# Reshaping an antibody against a Methylobacterium oxalidis DUF6894 protein

The starting design is an antibody Fv that sits, mainly by its heavy chain, across the strands and a helix of a DUF6894 domain-containing protein from Methylobacterium oxalidis.

Target: MPRYFIDAIIGTHVYHDAEGSILRDDLSALDLAVSTLHDLARMRTAEGRNVPISATVRSERDTCVCTVRMDLAIEWSAAVAPPHDQPERIRLPAIH

Starting design: VH: QVQLQQWGAGLLKPSETLSLTCGVYGESVEDNAWSWVRQPPGKRLEWIGEILLRRFILYHPSLKSRVTISLDMSKNQFSLNLTSVTAADTAVYFCARITIDNFIPLDPWGQGTLVTVSS VL: DIQMTQSPSFVSASVGDRVTITCRASQGEDNDYAWYQQKPGKAPKLVIYANGNLASGVPSRFSGSGSGTEFTLTISSLQPEDFATYYCQHQGNQYSFGQGTKLEIK

Predicted starting complex, target first:
Amino acid sequence: MPRYFIDAIIGTHVYHDAEGSILRDDLSALDLAVSTLHDLARMRTAEGRNVPISATVRSERDTCVCTVRMDLAIEWSAAVAPPHDQPERIRLPAIH
Amino acid sequence: QVQLQQWGAGLLKPSETLSLTCGVYGESVEDNAWSWVRQPPGKRLEWIGEILLRRFILYHPSLKSRVTISLDMSKNQFSLNLTSVTAADTAVYFCARITIDNFIPLDPWGQGTLVTVSS
Amino acid sequence: DIQMTQSPSFVSASVGDRVTITCRASQGEDNDYAWYQQKPGKAPKLVIYANGNLASGVPSRFSGSGSGTEFTLTISSLQPEDFATYYCQHQGNQYSFGQGTKLEIK
């Protein structure tokens, strides 16, 4: 069975998968990447939920198989001011 | 409030393995990234690496071949191993948190552990 | 690899003075910076992150600014507890630190 590497990208930070996982196929690797994104989404607070997260599946040959992306968008009603004390973003991902 | 407390042996001989542990109190190690930083006497801080969850690990390229950072979810701890130490590895070693949702680096820090590599 | 250079290496100043410390990155534009305060025998303390955000519990006399490859930390009116060594840090994947600026009482 092939080995896959699931890298995590949070804003501009890239976390490389050093160990990798032995998985049946590309679809199994995609499932792990989606599961990884769910774990990362759980960690975020309301202030950080606008930060894009993604996971990149790499093969043993260091070839990108796919990238899974998750974005959260908050749209406030036109009659409501944005929340007081909303934190300023320190870094926004430019990757698209 | 999150507090970090670290422990481990502070006196080593050349070729030995440095081993330090950082306990995390007031937060789960699953909720953020965790880092090790060192400061040689009288010199600048040097980032060693960091870990997010069990498998997402970054190491400084100059240390990558000798360093291992790991999490212990059941004890709510993370650790540093640095193999084949030399006098150049003499430093105060710190653990620290990285808050991933809004990119707050290295806050808070552990109390520091002086590691001395003798001759 | 990004190298961080701070200037000046030390500042001699009095309580009430305004002090500015500069940090330069060796390459890149739109770098993000953090600033740390360290007193002898203690761990560093985060002061500023992401070029200008105040860390929790840090007094408003501390401010950060800059963009591209040049960033500053300013203390608008020095207090006795502000005498320490200050480090800048690049918030990239390798977290490069400056060499430090020692702020001493005059």

Numbering is sequential along each chain, not by an antibody scheme. Heavy-chain CDR-H2 covers target Y15 and M43, while CDR-H3 reaches I10 and the loop around T45. The light chain touches target H13 and I90.

All structures and outcomes here come from comparing computed models, not from measurement. Each step modifies the parent, the best design so far.

## Step 1: Heavy-chain F to L at position 56 and I to F at position 104

In CDR-H2, F56 rests against target D7, A8, Y15 and T36, while I104 in CDR-H3 grazes I90. The pair comes out ahead in the prediction and becomes the parent.

The pose shifts, with L56 against target A8, Y15 and D17, and F104 against I10 and H13. The smaller leucine may let CDR-H2 settle while the new ring adds packing, but neither is tested alone.

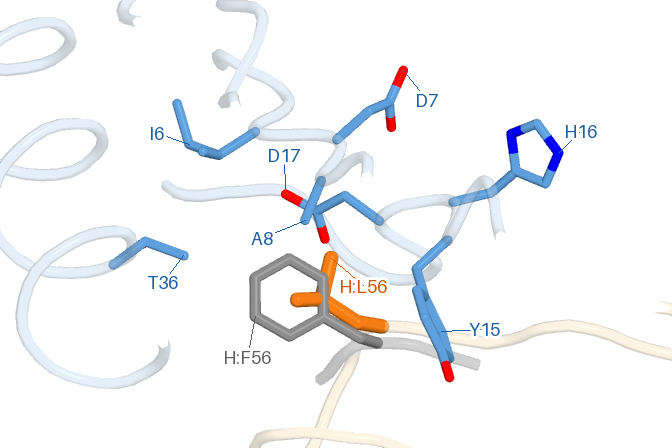
Heavy-chain F to L at position 56, old side chain gray and new orange, with target residues including A8, Y15 and D17 in blue. These views use one predicted model apiece and draw its polar contacts as dashes; the discussion ignores those that don't recur across predictions.

## Step 2: Heavy-chain A to I at position 33

A33, in CDR-H1, only brushes target Y15. Isoleucine comes out ahead in the prediction and is kept.

Its own contact remains marginal, but heavy-chain I100 gains packing against target M43 and V51. The extra bulk may act indirectly by bracing CDR-H3.

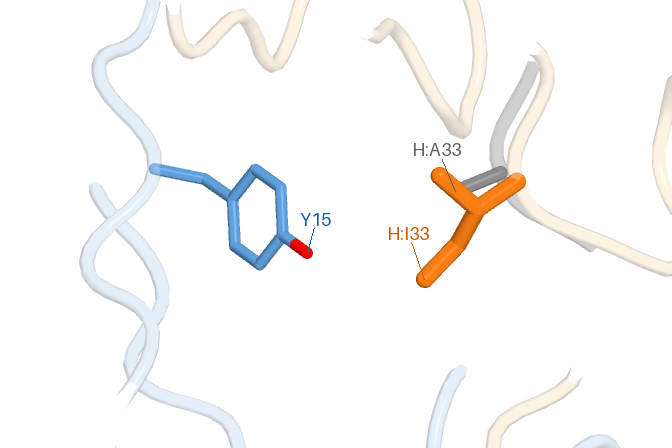
Heavy-chain A to I at position 33, beside target Y15.

## Step 3: Heavy-chain L to G at position 52 and L to F at position 53, light-chain G to Q at position 92

Heavy-chain L52 spans target Y15 and M43, and L53 lies on helix residues D39, L40 and M43. Light-chain G92 skims target H13. This combination falls far behind in the prediction.

The pose moves, G52 has no stable contact, F53 keeps only target D39, and Q92 adds little. Lost hydrophobic cover over the helix is a plausible cause.

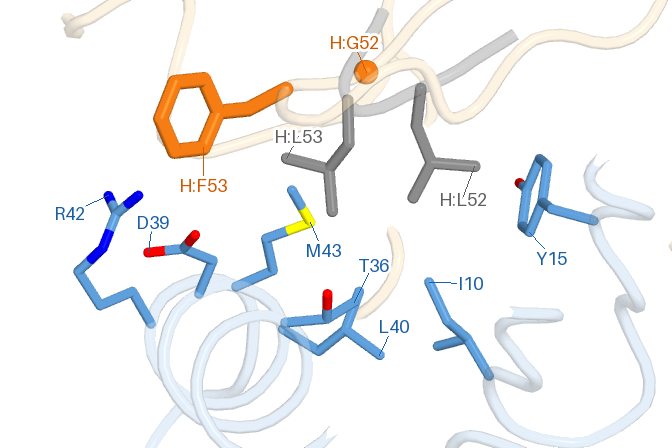
Heavy-chain L to G at position 52 and L to F at position 53, near target Y15, D39 and M43.

## Step 4: Heavy-chain L to I at positions 52 and 56, light-chain Y to T at position 95

Both leucines touch target Y15, and light-chain Y95 hydrogen-bonds to target H13. The prediction puts the variant far behind the parent.

I52 keeps its partners, but I56 loses target D17 and T95 lets go of H13. Either loss could contribute.

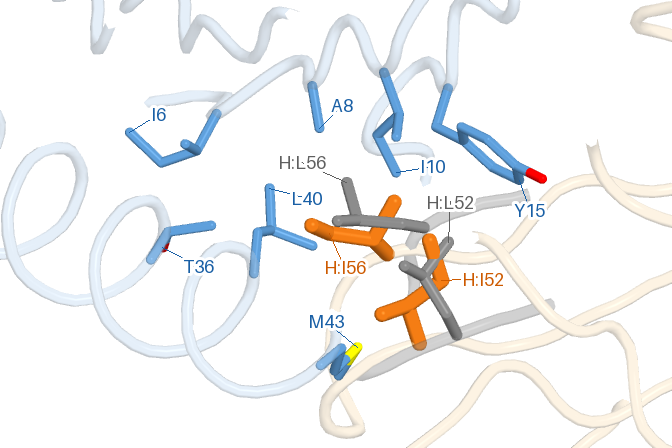
Heavy-chain L to I at positions 52 and 56, near target A8, Y15 and M43.

## Step 5: Heavy-chain L to I at position 56

The parent's L56 nestles against target A8, Y15 and D17. By itself, this substitution comes out far behind in the prediction.

I56 misses target D17, and its CDR-H2 neighbours lose packing on A18 and E19. Branching closer to the backbone probably unsettles the loop, which could suffice to explain step 4.

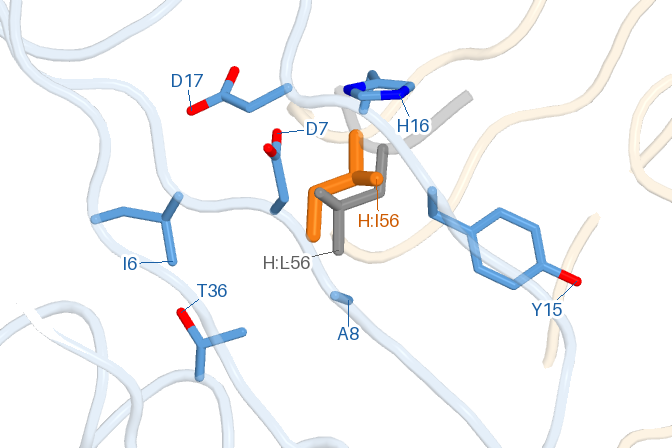
Heavy-chain L to I at position 56, among target A8, Y15 and D17.

## Step 6: Heavy-chain E to Y at position 30 and F to L at position 104

E30, in CDR-H1, hardly reaches target M43, while F104 covers I10 and H13. The result is about level in the prediction, so the parent stays.

Y30 hydrogen-bonds to target D39 and leans on R42, while L104 gives up I10. Gain and loss may cancel.

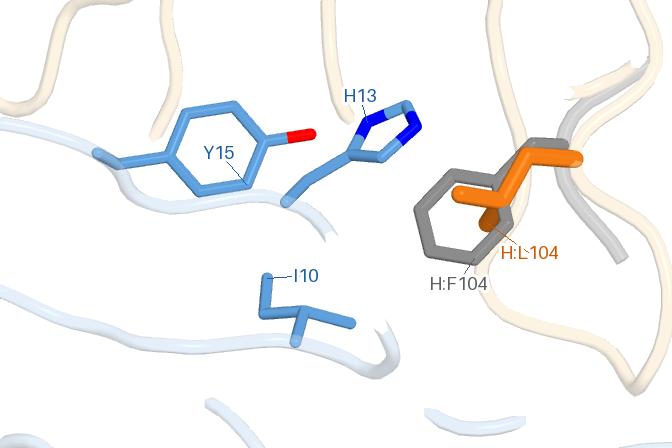
Heavy-chain F to L at position 104, with target I10, H13 and Y15.

## Step 7: Heavy-chain L to G at position 56, D to R at position 101 and F to Y at position 103

L56 sits on the target's strands, D101 hydrogen-bonds to its loop at T45, A46 and G48, and F103 touches its V51. Together the substitutions come out behind in the prediction.

Y103 retains target V51, but G56 and R101 make only glancing contacts. Glycine removes packing, and arginine may suit a loop bearing R44 and R49 poorly.

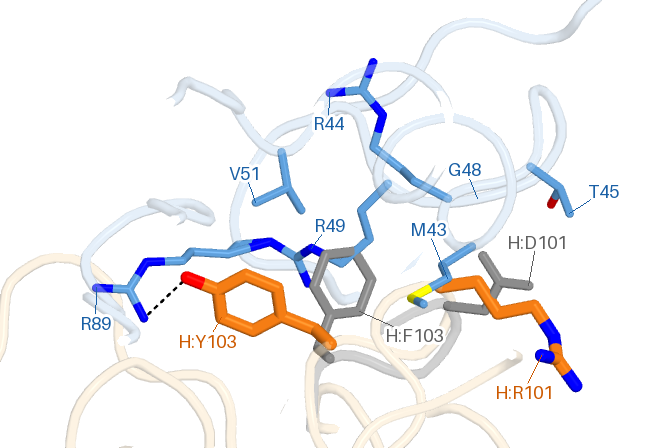
Heavy-chain D to R at position 101 and F to Y at position 103, near target T45, R49 and V51.

## Step 8: Heavy-chain E to G at position 50, light-chain D to Y at position 32 and Y to F at position 49

Heavy-chain E50 hydrogen-bonds to target Y15. Light-chain D32 has no lasting contact, and framework Y49 grazes target E47. In the prediction, this design ends up behind.

Y32 engages target R91, L92 and P93, and F49 brushes I90, but G50 loses the Y15 bond. New contacts on the target's tail apparently fail to offset losses at the centre.

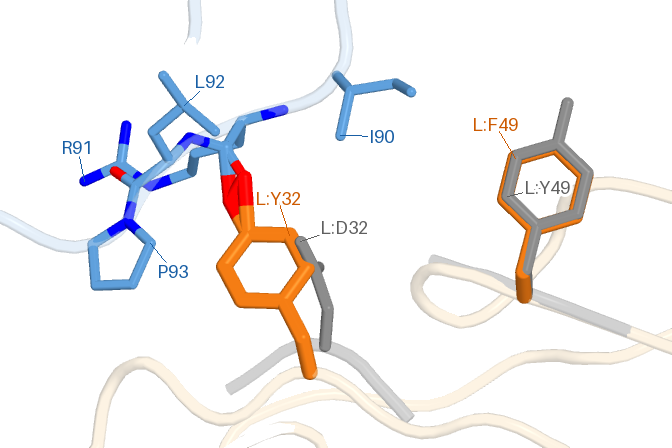
Light-chain D to Y at position 32 and Y to F at position 49, by target I90 to P93, with the old binder laid onto the new pose.

## Step 9: Heavy-chain L to F at position 52

L52 bridges target Y15 and M43. Phenylalanine lands far behind in the prediction.

The ring trades target Y15 for L40, and heavy-chain L53 loses L40 and M43. The larger side chain seems to crowd its neighbour off the helix.

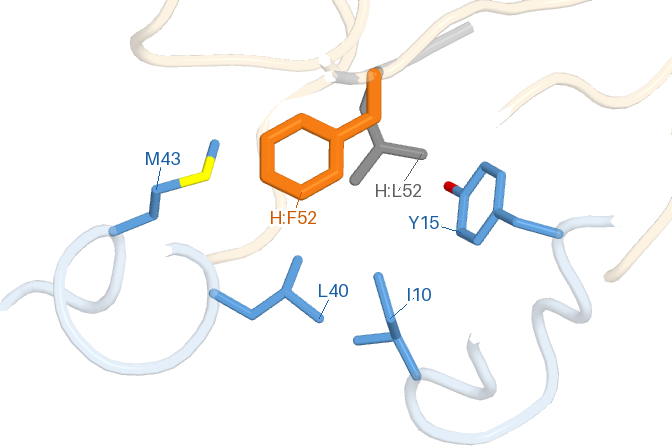
Heavy-chain L to F at position 52, among target Y15, L40 and M43.

## Step 10: Heavy-chain E to L at position 30, L to K at position 58 and P to A at position 105

E30 skims target M43, L58 rests on Y15, and P105 makes no regular contact. The trio comes out ahead in the prediction and is carried forward.

K58 keeps target Y15 and adds a hydrogen bond to H13, as suits a long nonpolar stem with a charged tip. Light-chain N93 also gains a bond to the target's V14 backbone. L30 and A105 add no contacts but may help indirectly, so the credit cannot be divided.

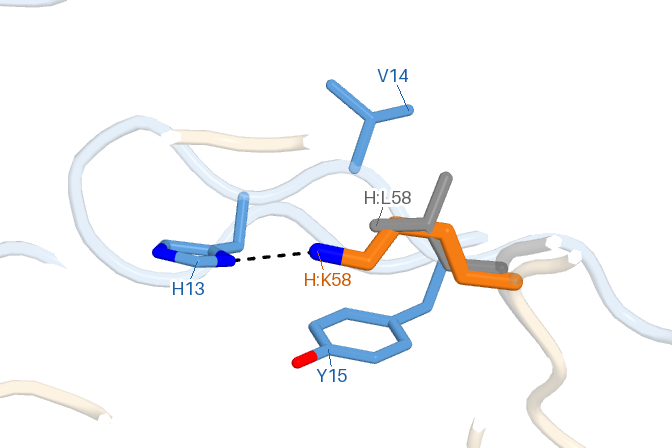
Heavy-chain L to K at position 58, beside target H13, V14 and Y15.

## Step 11: Heavy-chain D to W at position 101 and F to V at position 103

D101 bonds to target T45, A46 and G48, while F103 lies against E47, G48 and V51. This pair comes out behind the new parent in the prediction.

W101 contacts target M43 and R44 instead, and V103 only grazes R49. Both changes plausibly loosen the hold on this loop.

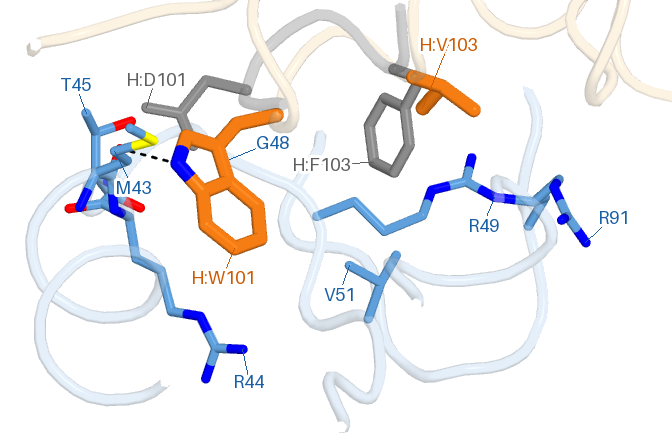
Heavy-chain D to W at position 101 and F to V at position 103, near target M43, T45 and R49.

## Step 12: Light-chain Y to M at position 95

Y95, in CDR-L3, leans on target H13. The prediction shows little difference, and tyrosine stays.

M95 makes no persistent contact, while light-chain N93 picks up target H13. The ring appears dispensable in this parent.

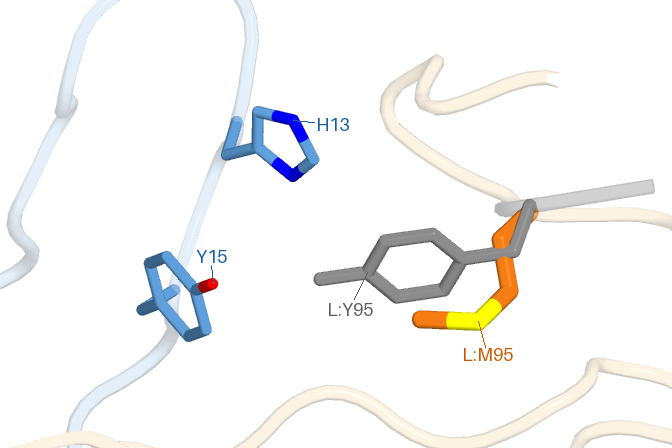
Light-chain Y to M at position 95, with target H13 and Y15.

## Step 13: Heavy-chain L to F at position 53, light-chain N to G at position 93

Heavy-chain L53 covers target D39, L40 and M43, and light-chain N93 bonds to the V14 backbone. The variant falls behind in the prediction.

F53 keeps the same partners, whereas G93 loses the bond. That loss may be responsible, though a poorer fit of the ring cannot be excluded.

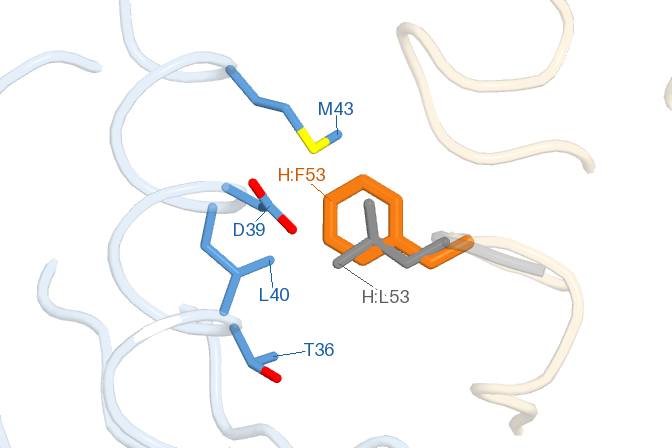
Heavy-chain L to F at position 53, against target D39, L40 and M43.

## Step 14: Heavy-chain L to F at position 56, light-chain N to L at position 51 and Y to L at position 95

Heavy-chain L56 touches target D7, A8, Y15 and D17. Light-chain N51 brushes target R89 and R91, and Y95 meets H13. The prediction places this set behind the parent.

F56 exchanges target D7 and Y15 for I6 and T36, and the light-chain leucines make little or no contact. As in step 1, leucine seems the better fit at 56, though the change is not isolated.

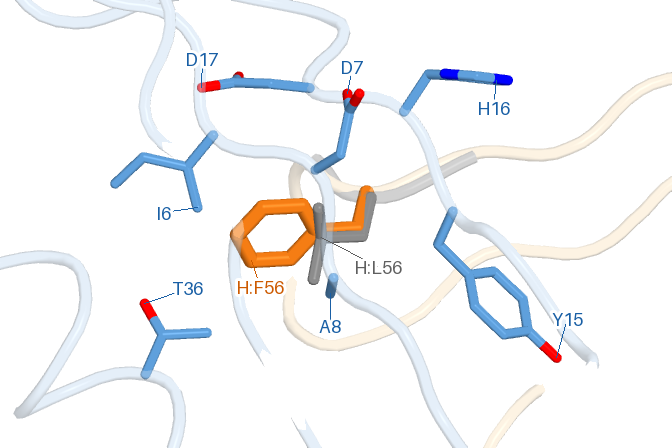
Heavy-chain L to F at position 56, among target I6, Y15 and T36.

## Step 15: Heavy-chain D to E at position 101

D101 bonds to target T45 and the surrounding backbone. Glutamate comes out roughly even in the prediction and is not adopted.

E101 loses the backbone bonds but still hydrogen-bonds to target T45. An acidic group there may matter more than the exact network.

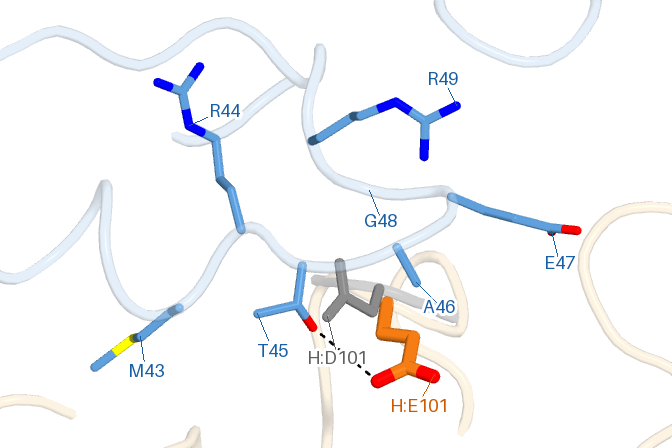
Heavy-chain D to E at position 101, beside target R44, T45 and A46.

## Step 16: Light-chain N to T at position 51

N51, in CDR-L2, just reaches target R89 and R91. Threonine is neither ahead nor behind in the prediction, leaving the parent unchanged.

T51 has no stable contact, suggesting that this edge position contributes little.

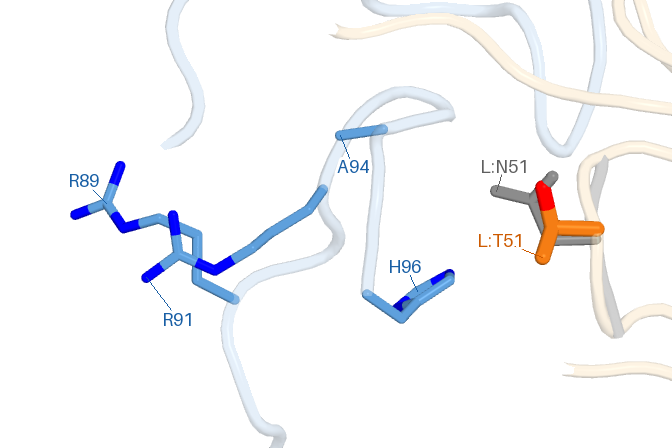
Light-chain N to T at position 51, near target R89 and R91.

## The final design

The best design comes from step 10 and is far ahead of the start in the prediction. Its substitutions are all heavy-chain: E to L at position 30, A to I at 33, F to L at 56, L to K at 58, I to F at 104 and P to A at 105.

Final design: VH: QVQLQQWGAGLLKPSETLSLTCGVYGESVLDNIWSWVRQPPGKRLEWIGEILLRRLIKYHPSLKSRVTISLDMSKNQFSLNLTSVTAADTAVYFCARITIDNFFALDPWGQGTLVTVSS VL: DIQMTQSPSFVSASVGDRVTITCRASQGEDNDYAWYQQKPGKAPKLVIYANGNLASGVPSRFSGSGSGTEFTLTISSLQPEDFATYYCQHQGNQYSFGQGTKLEIK

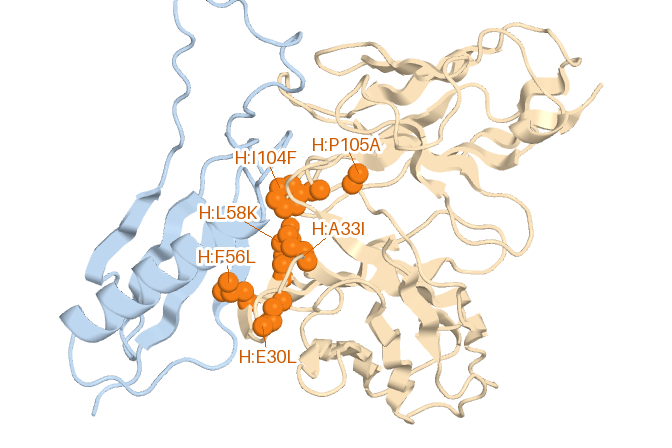
The whole final complex, target pale blue and binder pale orange, with side chains that differ from the start as orange spheres.

## What this target wants

The predictions favor heavy-chain leucines at 52, 53 and 56 over target Y15 and the M43 helix, with isoleucine at 33 in support. Around them, the favored design has heavy-chain E50 bonding to target Y15, R55 pairing with D17 and E19, and K58 reaching H13. In CDR-H3, they favor an acidic residue at 101 facing target T45, with hydrophobic I100, F103 and F104 covering target I10 and V51.

They argue against isoleucine at heavy-chain 56 and phenylalanine at 52. Less certainly, since these came with other substitutions, they disfavor glycine at contact positions and arginine or tryptophan at heavy-chain 101. Light-chain 51 and 95 look more forgiving, accepting threonine and methionine respectively.